# Designing a minibinder for an AraC-type domain

The target is the AraC-type arabinose-binding/dimerisation domain-containing protein from *Paenibacillus pectinilyticus*.

Target sequence: MLTDVISALLEIADLKILKFDSHHRNEMNYRDRIFEEYYMMTYIRKGSAKLKVQDKIYNLLPGTVIFIPPHLKHDQYKDSEEETEFLWWHFTYNIHQVVDVLPFLHIPYIYPLKNHTRFEEVISGLCRYIAKRRKFY

Starting minibinder sequence: GITLAELKRLADLLLEKLSARGSKASYDPEDKTYTFDPSRDNDDGTSTHFHGPIRIDDDDASVELEKEKV

Predicted starting complex, target first:
Amino acid sequence: MLTDVISALLEIADLKILKFDSHHRNEMNYRDRIFEEYYMMTYIRKGSAKLKVQDKIYNLLPGTVIFIPPHLKHDQYKDSEEETEFLWWHFTYNIHQVVDVLPFLHIPYIYPLKNHTRFEEVISGLCRYIAKRRKFY
Amino acid sequence: GITLAELKRLADLLLEKLSARGSKASYDPEDKTYTFDPSRDNDDGTSTHFHGPIRIDDDDASVELEKEKV
């Protein structure tokens, strides 16, 4: 079965989280940004922002997840006075560190979560884990 | 979801990249079967190995996979 084969290949891929943090921003103006070797995922907790990709502009509202692959030029900015709180991480997901599997999943650039309470629980755990590692060093 | 054509492109890419690293990888065009020896390093210092062919035909794909954690 096609799904069995893709699931098997995904199981051998290795997730590496390179950086992770949270920010509170009154201003945001990233223009023509391109990531060279990693993905960025961003989650909007409060406030708003805008994302421009391939001449389309998207409104980023609370509960929105942004997924930016490497080599994709984008703008991420705000034109609102309300403070924006967001979480982000940089990561790779490769088989044997050479084959990027994520392009084959057709993940959208923008995904508004229907039930972001469960997502908040998962993200809070990741934040605590990374904070504990930093306190050791 | 992924299509058979996309899965074939992924399998071809795996064959190319693993072979370039000196890893065991081959394709049999008569059987339409890829053979890899893929592995993944786990957080606890072990590795998970997958042994088995992947067959990709015009209308289906299948895998016979043996997992070994070392």
């Amino acid at each position: 079965m096609l799904t069995d084969v893709i699931s098997a290949l995904l199981e051998i891929a290795d997730l590496k989280i390179l950086k992770f943090d949270s920010h509170h921003r009154n201003e945001m103006n990233y223009r023509d940004r391109i990531f060279e070797e990693y993905y960025m995922m961003t989650y909007i907790r409060k406030g708003s922002a805008k994302l421009k990709v391939q001449d389309k502009i998207y409104n980023l509202l609370p509960g929105t997840v942004i997924f930016i692959p490497p080599h994709l030029k984008h703008d991420q900015y705000k034109d609102s006075e309300e403070e924006t709180e967001f979480l982000w991480w940089h990561f790779t997901y490769n088989i044997h560190q050479v084959v990027d599997v994520l392009p084959f999943l057709h993940i959208p650039y923008i995904y508004p979560l229907k039930n972001h309470t469960r997502f908040e629980e998962v993200i809070s755990g990741l934040c605590r884990y990374i904070a504990k590692r930093r306190k050791f060093y | 979801g992924i299509t058979l054509a996309e899965l074939k492109r992924l399998a071809d890419l795996l064959l190319e990249k693993l072979s370039a690293r000196g890893s065991k990888a081959s394709y049999d065009p008569e059987d339409k079967t890829y053979t890899f020896d893929p592995s993944r390093d786990n957080d606890d210092g072990t590795s998970t190995h997958f042994h088995g062919p992947i067959r990709i035909d015009d209308d289906d794909a299948s895998v016979e996979l043996e997992k070994e954690k070392v």

Every structure and binding effect described here is computed, not measured.

## 1. Glu6Leu

The modelled interaction gets weaker with Glu6Leu, so the starting design remains the current lead. Glu6, in the binder's first helix, rests against the target's His106 and hydrogen-bonds to it. Leucine's side chain cannot form that bond, which may explain why the variant has no reliable predicted placement on the target.

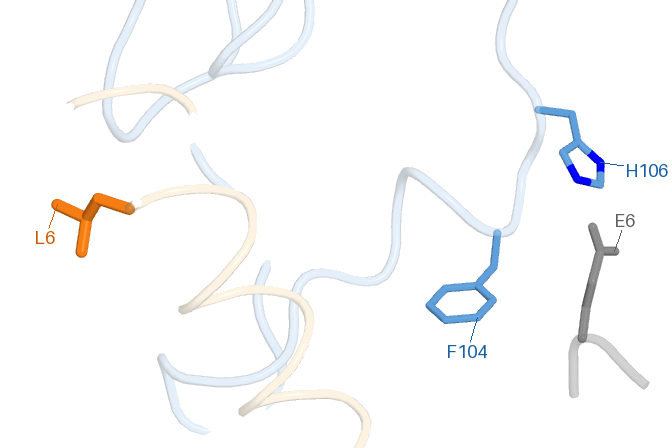
Glu6Leu overlaid on the earlier pose near target Phe104 and His106, with the old side chain in gray, the new one in orange and target residues in blue. Only one of the repeated predictions is pictured each time, with dashes for its possible hydrogen bonds; the discussion ignores those that don't recur across predictions.

## 2. Leu14Ser + Phe50Tyr

Together, Leu14Ser + Phe50Tyr are predicted to be damaging and are dropped. The binder's Leu14 reaches from the first helix into a hydrophobic cluster of target Leu9, Ile95 and Val99, while Phe50, on the fourth strand, covers target Ile12. Small, polar serine would leave the cluster poorly filled, and tyrosine adds a hydroxyl near a nonpolar contact. The binding mode becomes uncertain, and either substitution could be responsible.

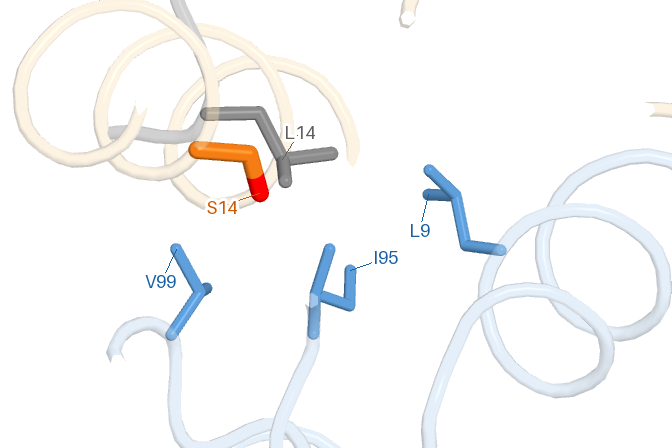
Leu14Ser beside target Leu9, Ile95 and Val99.

## 3. Val63Pro

Val63Pro weakens the modelled interaction, and the current lead stays. Val63 lies on the binder's sixth strand, against target Asp4 and Val5. Proline lacks a backbone NH and fits poorly within most strands, so it may distort this part of the binder. The prediction no longer settles on a clear complex.

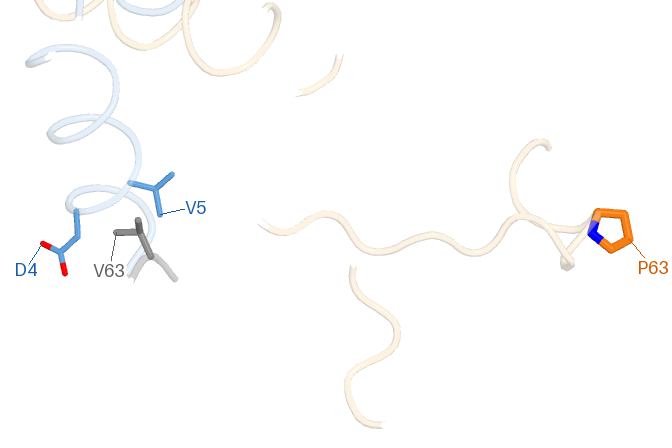
Val63Pro overlaid on the earlier pose, with target Asp4 and Val5.

## 4. Phe50Gly

Phe50Gly is predicted to be damaging and is not kept. Glycine removes the binder ring that lies over target Ile12 and makes the strand more flexible. No dependable pose emerges, suggesting that this position needs a substantial side chain, whether to cover the target or to support the binder's fold.

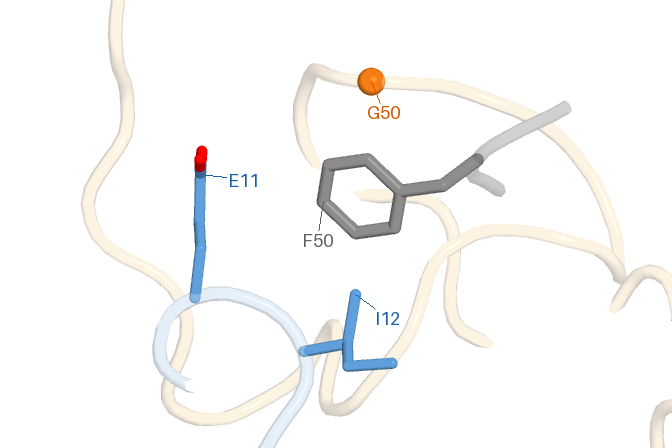
Phe50Gly overlaid on the earlier pose, next to target Glu11 and Ile12.

## 5. Gly1Ser

With Gly1Ser, the modelled interaction is essentially unchanged, and the starting design remains the current lead. The binder's first residue only grazes target His106 as glycine and makes no lasting contact as serine. This chain end seems to contribute little.

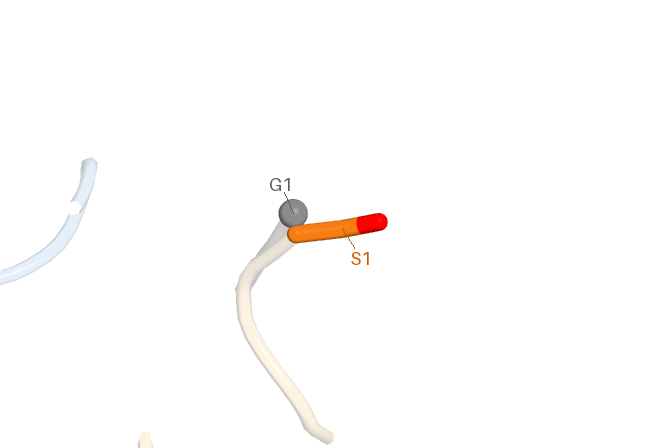
Gly1Ser, with no target residue near enough to be drawn.

## 6. Arg21Lys + Asp37Glu

The pair Arg21Lys + Asp37Glu is predicted to be advantageous, and this design becomes the current lead. Arg21, at the end of the binder's first helix, hydrogen-bonds to the backbone of target His96. Lysine keeps the positive charge and the bond, and also nestles against His96. In a binder loop, Asp37 only brushes His96, and Glu37 has no consistent contact with the target.

Closer packing by the slimmer lysine is a plausible source of the gain, but the substitutions are not tested separately. Both are carried forward.

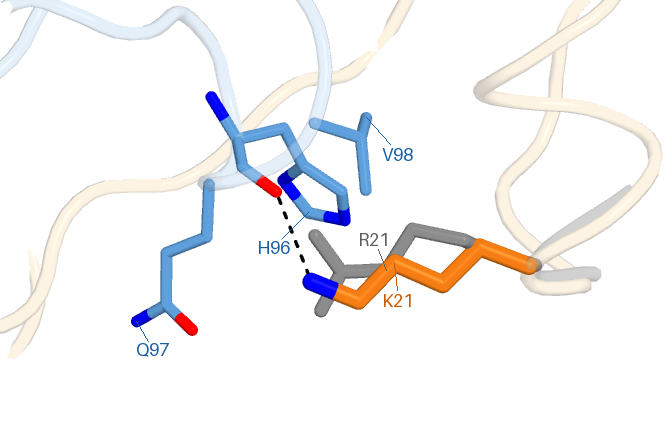
Arg21Lys beside target His96, Gln97 and Val98.

## 7. Leu10Arg + Val63His

The modelled interaction gets much weaker with Leu10Arg + Val63His, and both are discarded. In the current lead, the helical Leu10 sits against target Leu9 and Phe104, and Val63 meets target Val5 and Ala8. The substitutions bring a charged group to one nonpolar patch and a larger, polar ring to the other. Either mismatch could account for the lack of a credible pose.

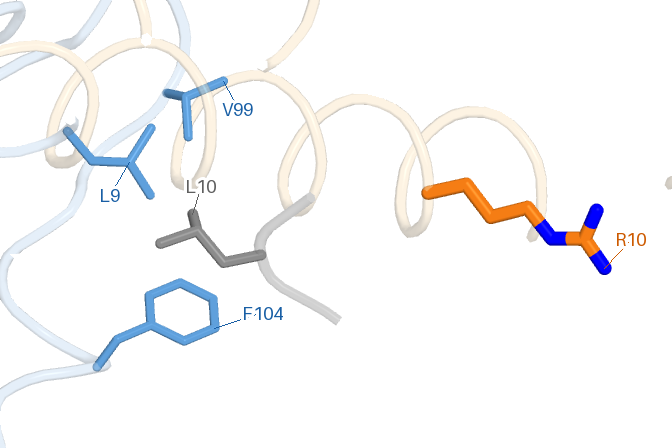
Leu10Arg overlaid on the earlier pose, among target Leu9, Val99 and Phe104.

## 8. Lys21Met

Lys21Met is predicted to be severely damaging, so lysine stays. Methionine has a similar reach, but lacks the charged amino group that can donate a hydrogen bond to the backbone of target His96. The variant cannot be placed with confidence. Since both arginine and lysine make this bond, a donor at the tip of the binder's side chain probably matters more than packing alone.

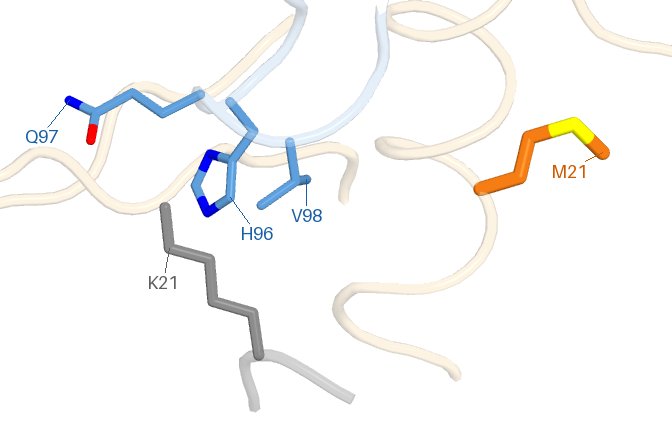
Lys21Met overlaid on the earlier pose, near target His96, Gln97 and Val98.

## 9. Leu10His + Ser39His

Combining Leu10His + Ser39His makes the modelled interaction weaker, leaving the current lead in place. The binder's Leu10 again gives way to a more polar residue beside target Leu9 and Phe104. Ser39, on the third strand, bonds to target His96 through its backbone, which histidine could also do if its ring had room.

The resulting arrangement is uncertain. Both polar replacements for Leu10 fit a preference for a hydrophobic residue, though each comes with a second substitution that clouds the inference.

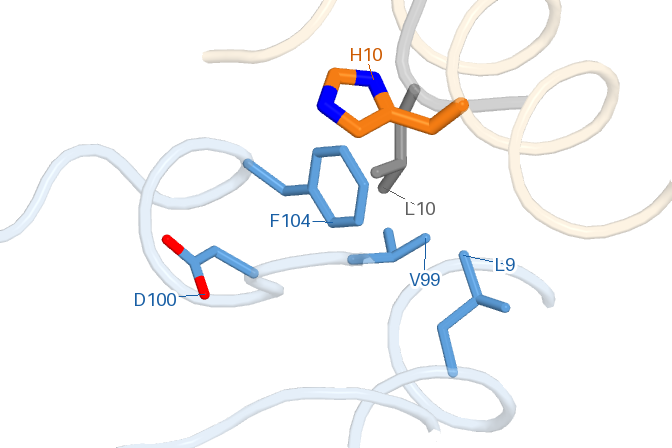
Leu10His with target Leu9, Val99, Asp100 and Phe104.

## 10. Ile54Phe

A large drop in predicted binding follows Ile54Phe, which is set aside. Ile54, on the binder's fifth strand, touches target Val5. Phenylalanine is also hydrophobic, yet the variant finds no well-defined position on the target. Shape is the likely problem, as a broad, rigid ring may not fit the space that isoleucine occupies.

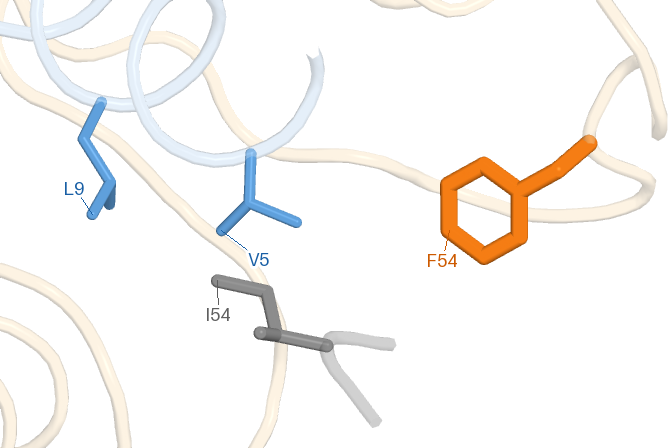
Ile54Phe overlaid on the earlier pose, beside target Val5 and Leu9.

## 11. Leu18Arg

Leu18Arg makes the modelled interaction far weaker and is not adopted. Leu18, late in the binder's first helix, leans on target His96. Arginine replaces this compact nonpolar surface with a long, charged side chain close to the binder's own Lys17 and Lys21. Lost packing or crowded charges could explain why no convincing complex is predicted.

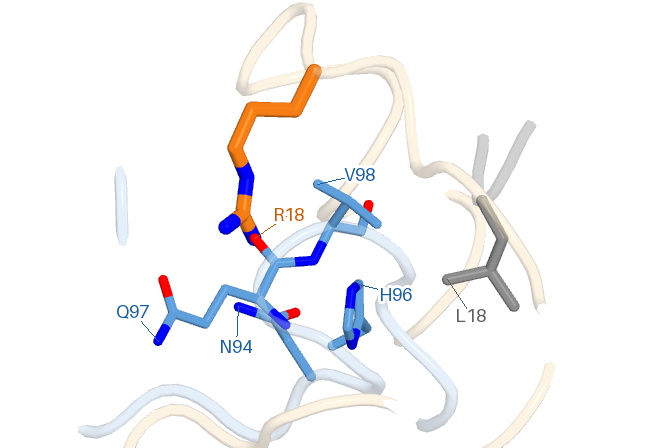
Leu18Arg overlaid on the earlier pose, with target Asn94, His96, Gln97 and Val98.

## 12. Ala61Glu

The prediction for Ala61Glu is strongly damaging, and the current lead is unchanged. Ala61, on the binder's sixth strand, forms a backbone-to-backbone hydrogen bond with target Met1. Glutamate has the same backbone atoms, so the old contact alone does not explain the loss of a reliable pose. Its larger, charged side chain may be hard to accommodate near target Leu2 and Val5.

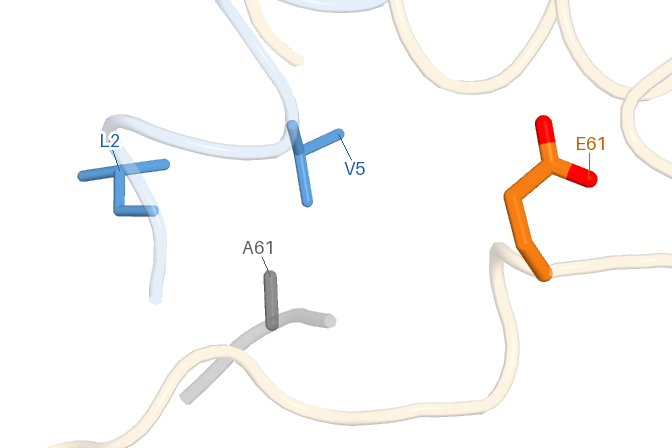
Ala61Glu overlaid on the earlier pose, near target Leu2 and Val5.

## 13. Leu7Val

Leu7Val is predicted to be tolerated, but brings no clear gain and is not carried forward. From the binder's first helix, valine reaches the same target residues as leucine, Leu2 and Val5. Nearby, the binder's Leu4 picks up a contact with Leu2 as its Ile2 loses one. This patch appears able to adjust to a slightly smaller hydrophobic side chain.

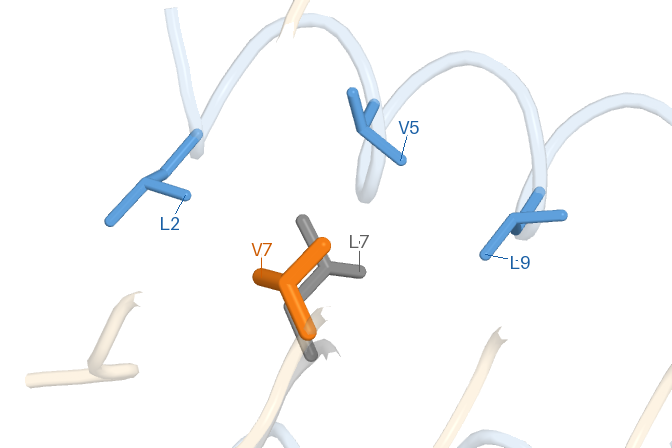
Leu7Val with target Leu2, Val5 and Leu9.

## 14. Phe50Trp

The modelled interaction gets stronger with Phe50Trp, making this design the current lead. Tryptophan covers target Ile12 as phenylalanine does, with a broader ring system. Elsewhere, the binder's Arg40 gains hydrogen bonds to the backbone of target Ile12 and Ala13, while its Leu65 loses contact with target Ala8.

Taken with the glycine result, this suggests that position 50 benefits from aromatic bulk. Some of the gain may be indirect, through a better seating of Arg40.

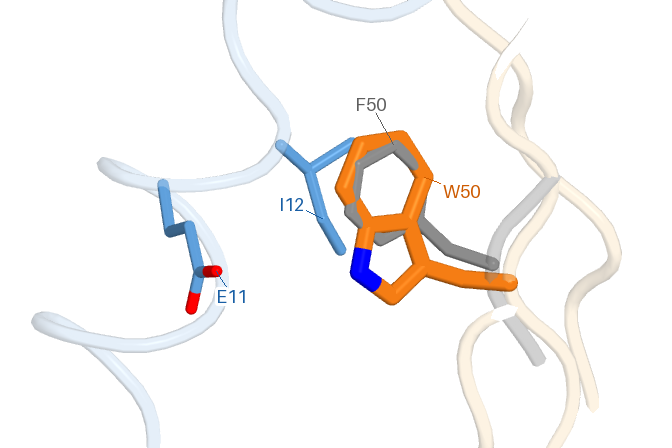
Phe50Trp beside target Glu11 and Ile12.

## 15. Ser23Val

Ser23Val is predicted to be advantageous and joins the current lead. In the loop after the binder's first helix, serine hardly reaches target His96, whereas valine packs against it. A branched, nonpolar side chain plausibly makes a better partner for the histidine ring.

Other contacts shift too. The binder's Leu4 now meets target Leu2, and Trp50 extends to target Glu11. Lys21 stops packing against His96 and Ser39 loses a hydrogen bond to it, although Lys21 still bonds to the His96 backbone and Ser39 retains a bond through its own backbone.

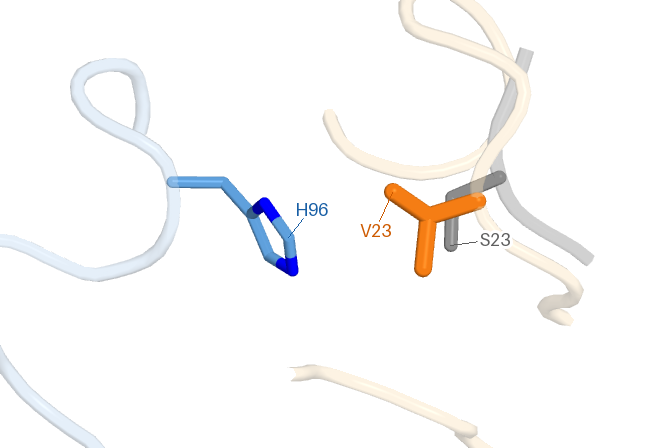
Ser23Val next to target His96.

## 16. Arg40Asp

With Arg40Asp, the modelled interaction becomes much weaker, so arginine is retained. From the binder's third strand, Arg40 hydrogen-bonds to the backbone of target Glu11, Ile12 and Ala13 and lies against Asp14. Aspartate is shorter, cannot donate those bonds, and brings negative charge toward the acidic Glu11 and Asp14. Together these differences probably explain why the pose becomes unreliable.

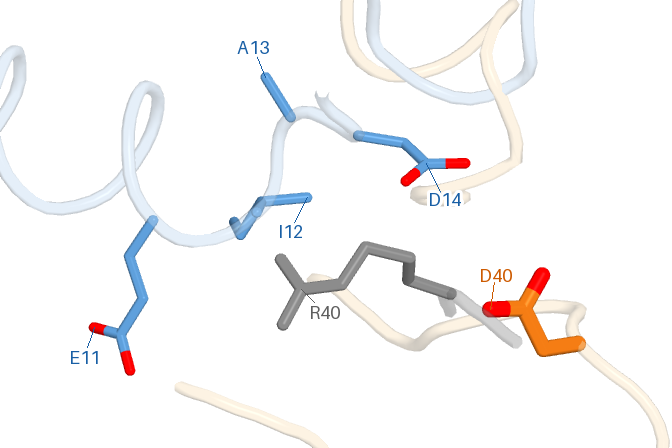
Arg40Asp overlaid on the earlier pose, with target Glu11, Ile12, Ala13 and Asp14.

## 17. Ile2Pro + Leu18Asp

Ile2Pro + Leu18Asp are predicted to be highly damaging, and neither is kept. The binder's Ile2, in the loop before the first helix, contacts target Ile6, and Leu18 rests on target His96. Proline shortens the first side chain and restricts the backbone, while aspartate puts a charge in place of leucine's nonpolar surface. No clear binding mode results. The earlier arginine result makes position 18 a suspect, but the two effects cannot be separated.

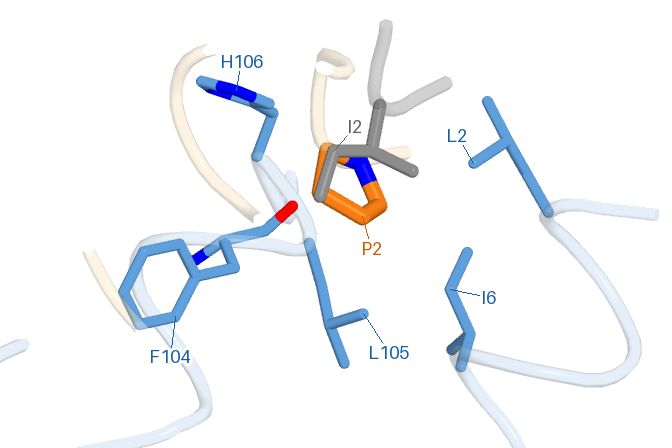
Ile2Pro among target Leu2, Ile6, Phe104, Leu105 and His106.

## What this target wants from a binder

The best design overall is design 15, which carries Arg21Lys + Ser23Val + Asp37Glu + Phe50Trp. Its modelled interaction is far stronger than that of the starting design, and its interface is predicted with confidence.

Final sequence: GITLAELKRLADLLLEKLSAKGVKASYDPEDKTYTFEPSRDNDDGTSTHWHGPIRIDDDDASVELEKEKV

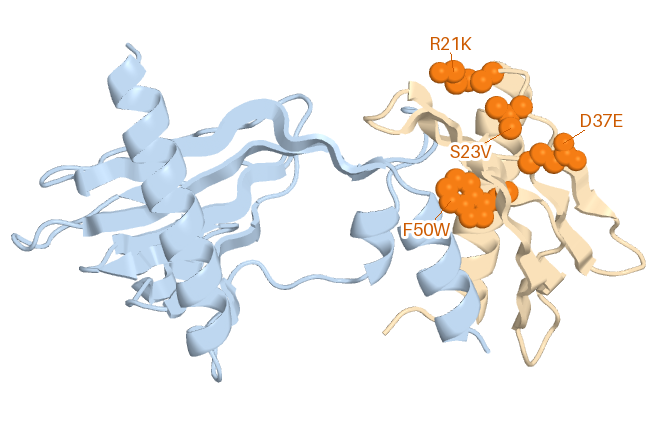
The final complex, with the target in pale blue, the binder in pale orange and side chains that differ from the start as orange spheres.

The predictions favor a hydrophobic face along the binder's first helix. Leu4, Leu7, Leu10, Leu13 and Leu14 together cover target Leu2, Val5, Leu9, Ile95, Val99 and Phe104. Valine is tolerated at position 7, while polar replacements at 10 and 14 fare poorly, though only paired substitutions test them. Around target His96, the models prefer nonpolar packing from binder Leu18 and Val23, with a hydrogen-bond donor such as lysine at 21.

On the binder's strands, the favored size depends on the site. A large aromatic at 50 suits target Ile12, whereas the patch around target Val5 appears to prefer the more compact Ile54, Ala61 and Val63.

The predictions also favor keeping the polar anchors: binder Arg40 against the backbone of target residues 11 to 13, and binder Glu6 against target His106. Binder Lys67 forms a salt bridge with target Glu11, although no substitution tests its value.

The changes to avoid, on these predictions, are removing the hydrogen-bonding groups at binder positions 6 and 21, reversing the charge at 40, adding charge at 18 or 61, stripping the side chain from 50, forcing a ring into 54 and placing proline at 63.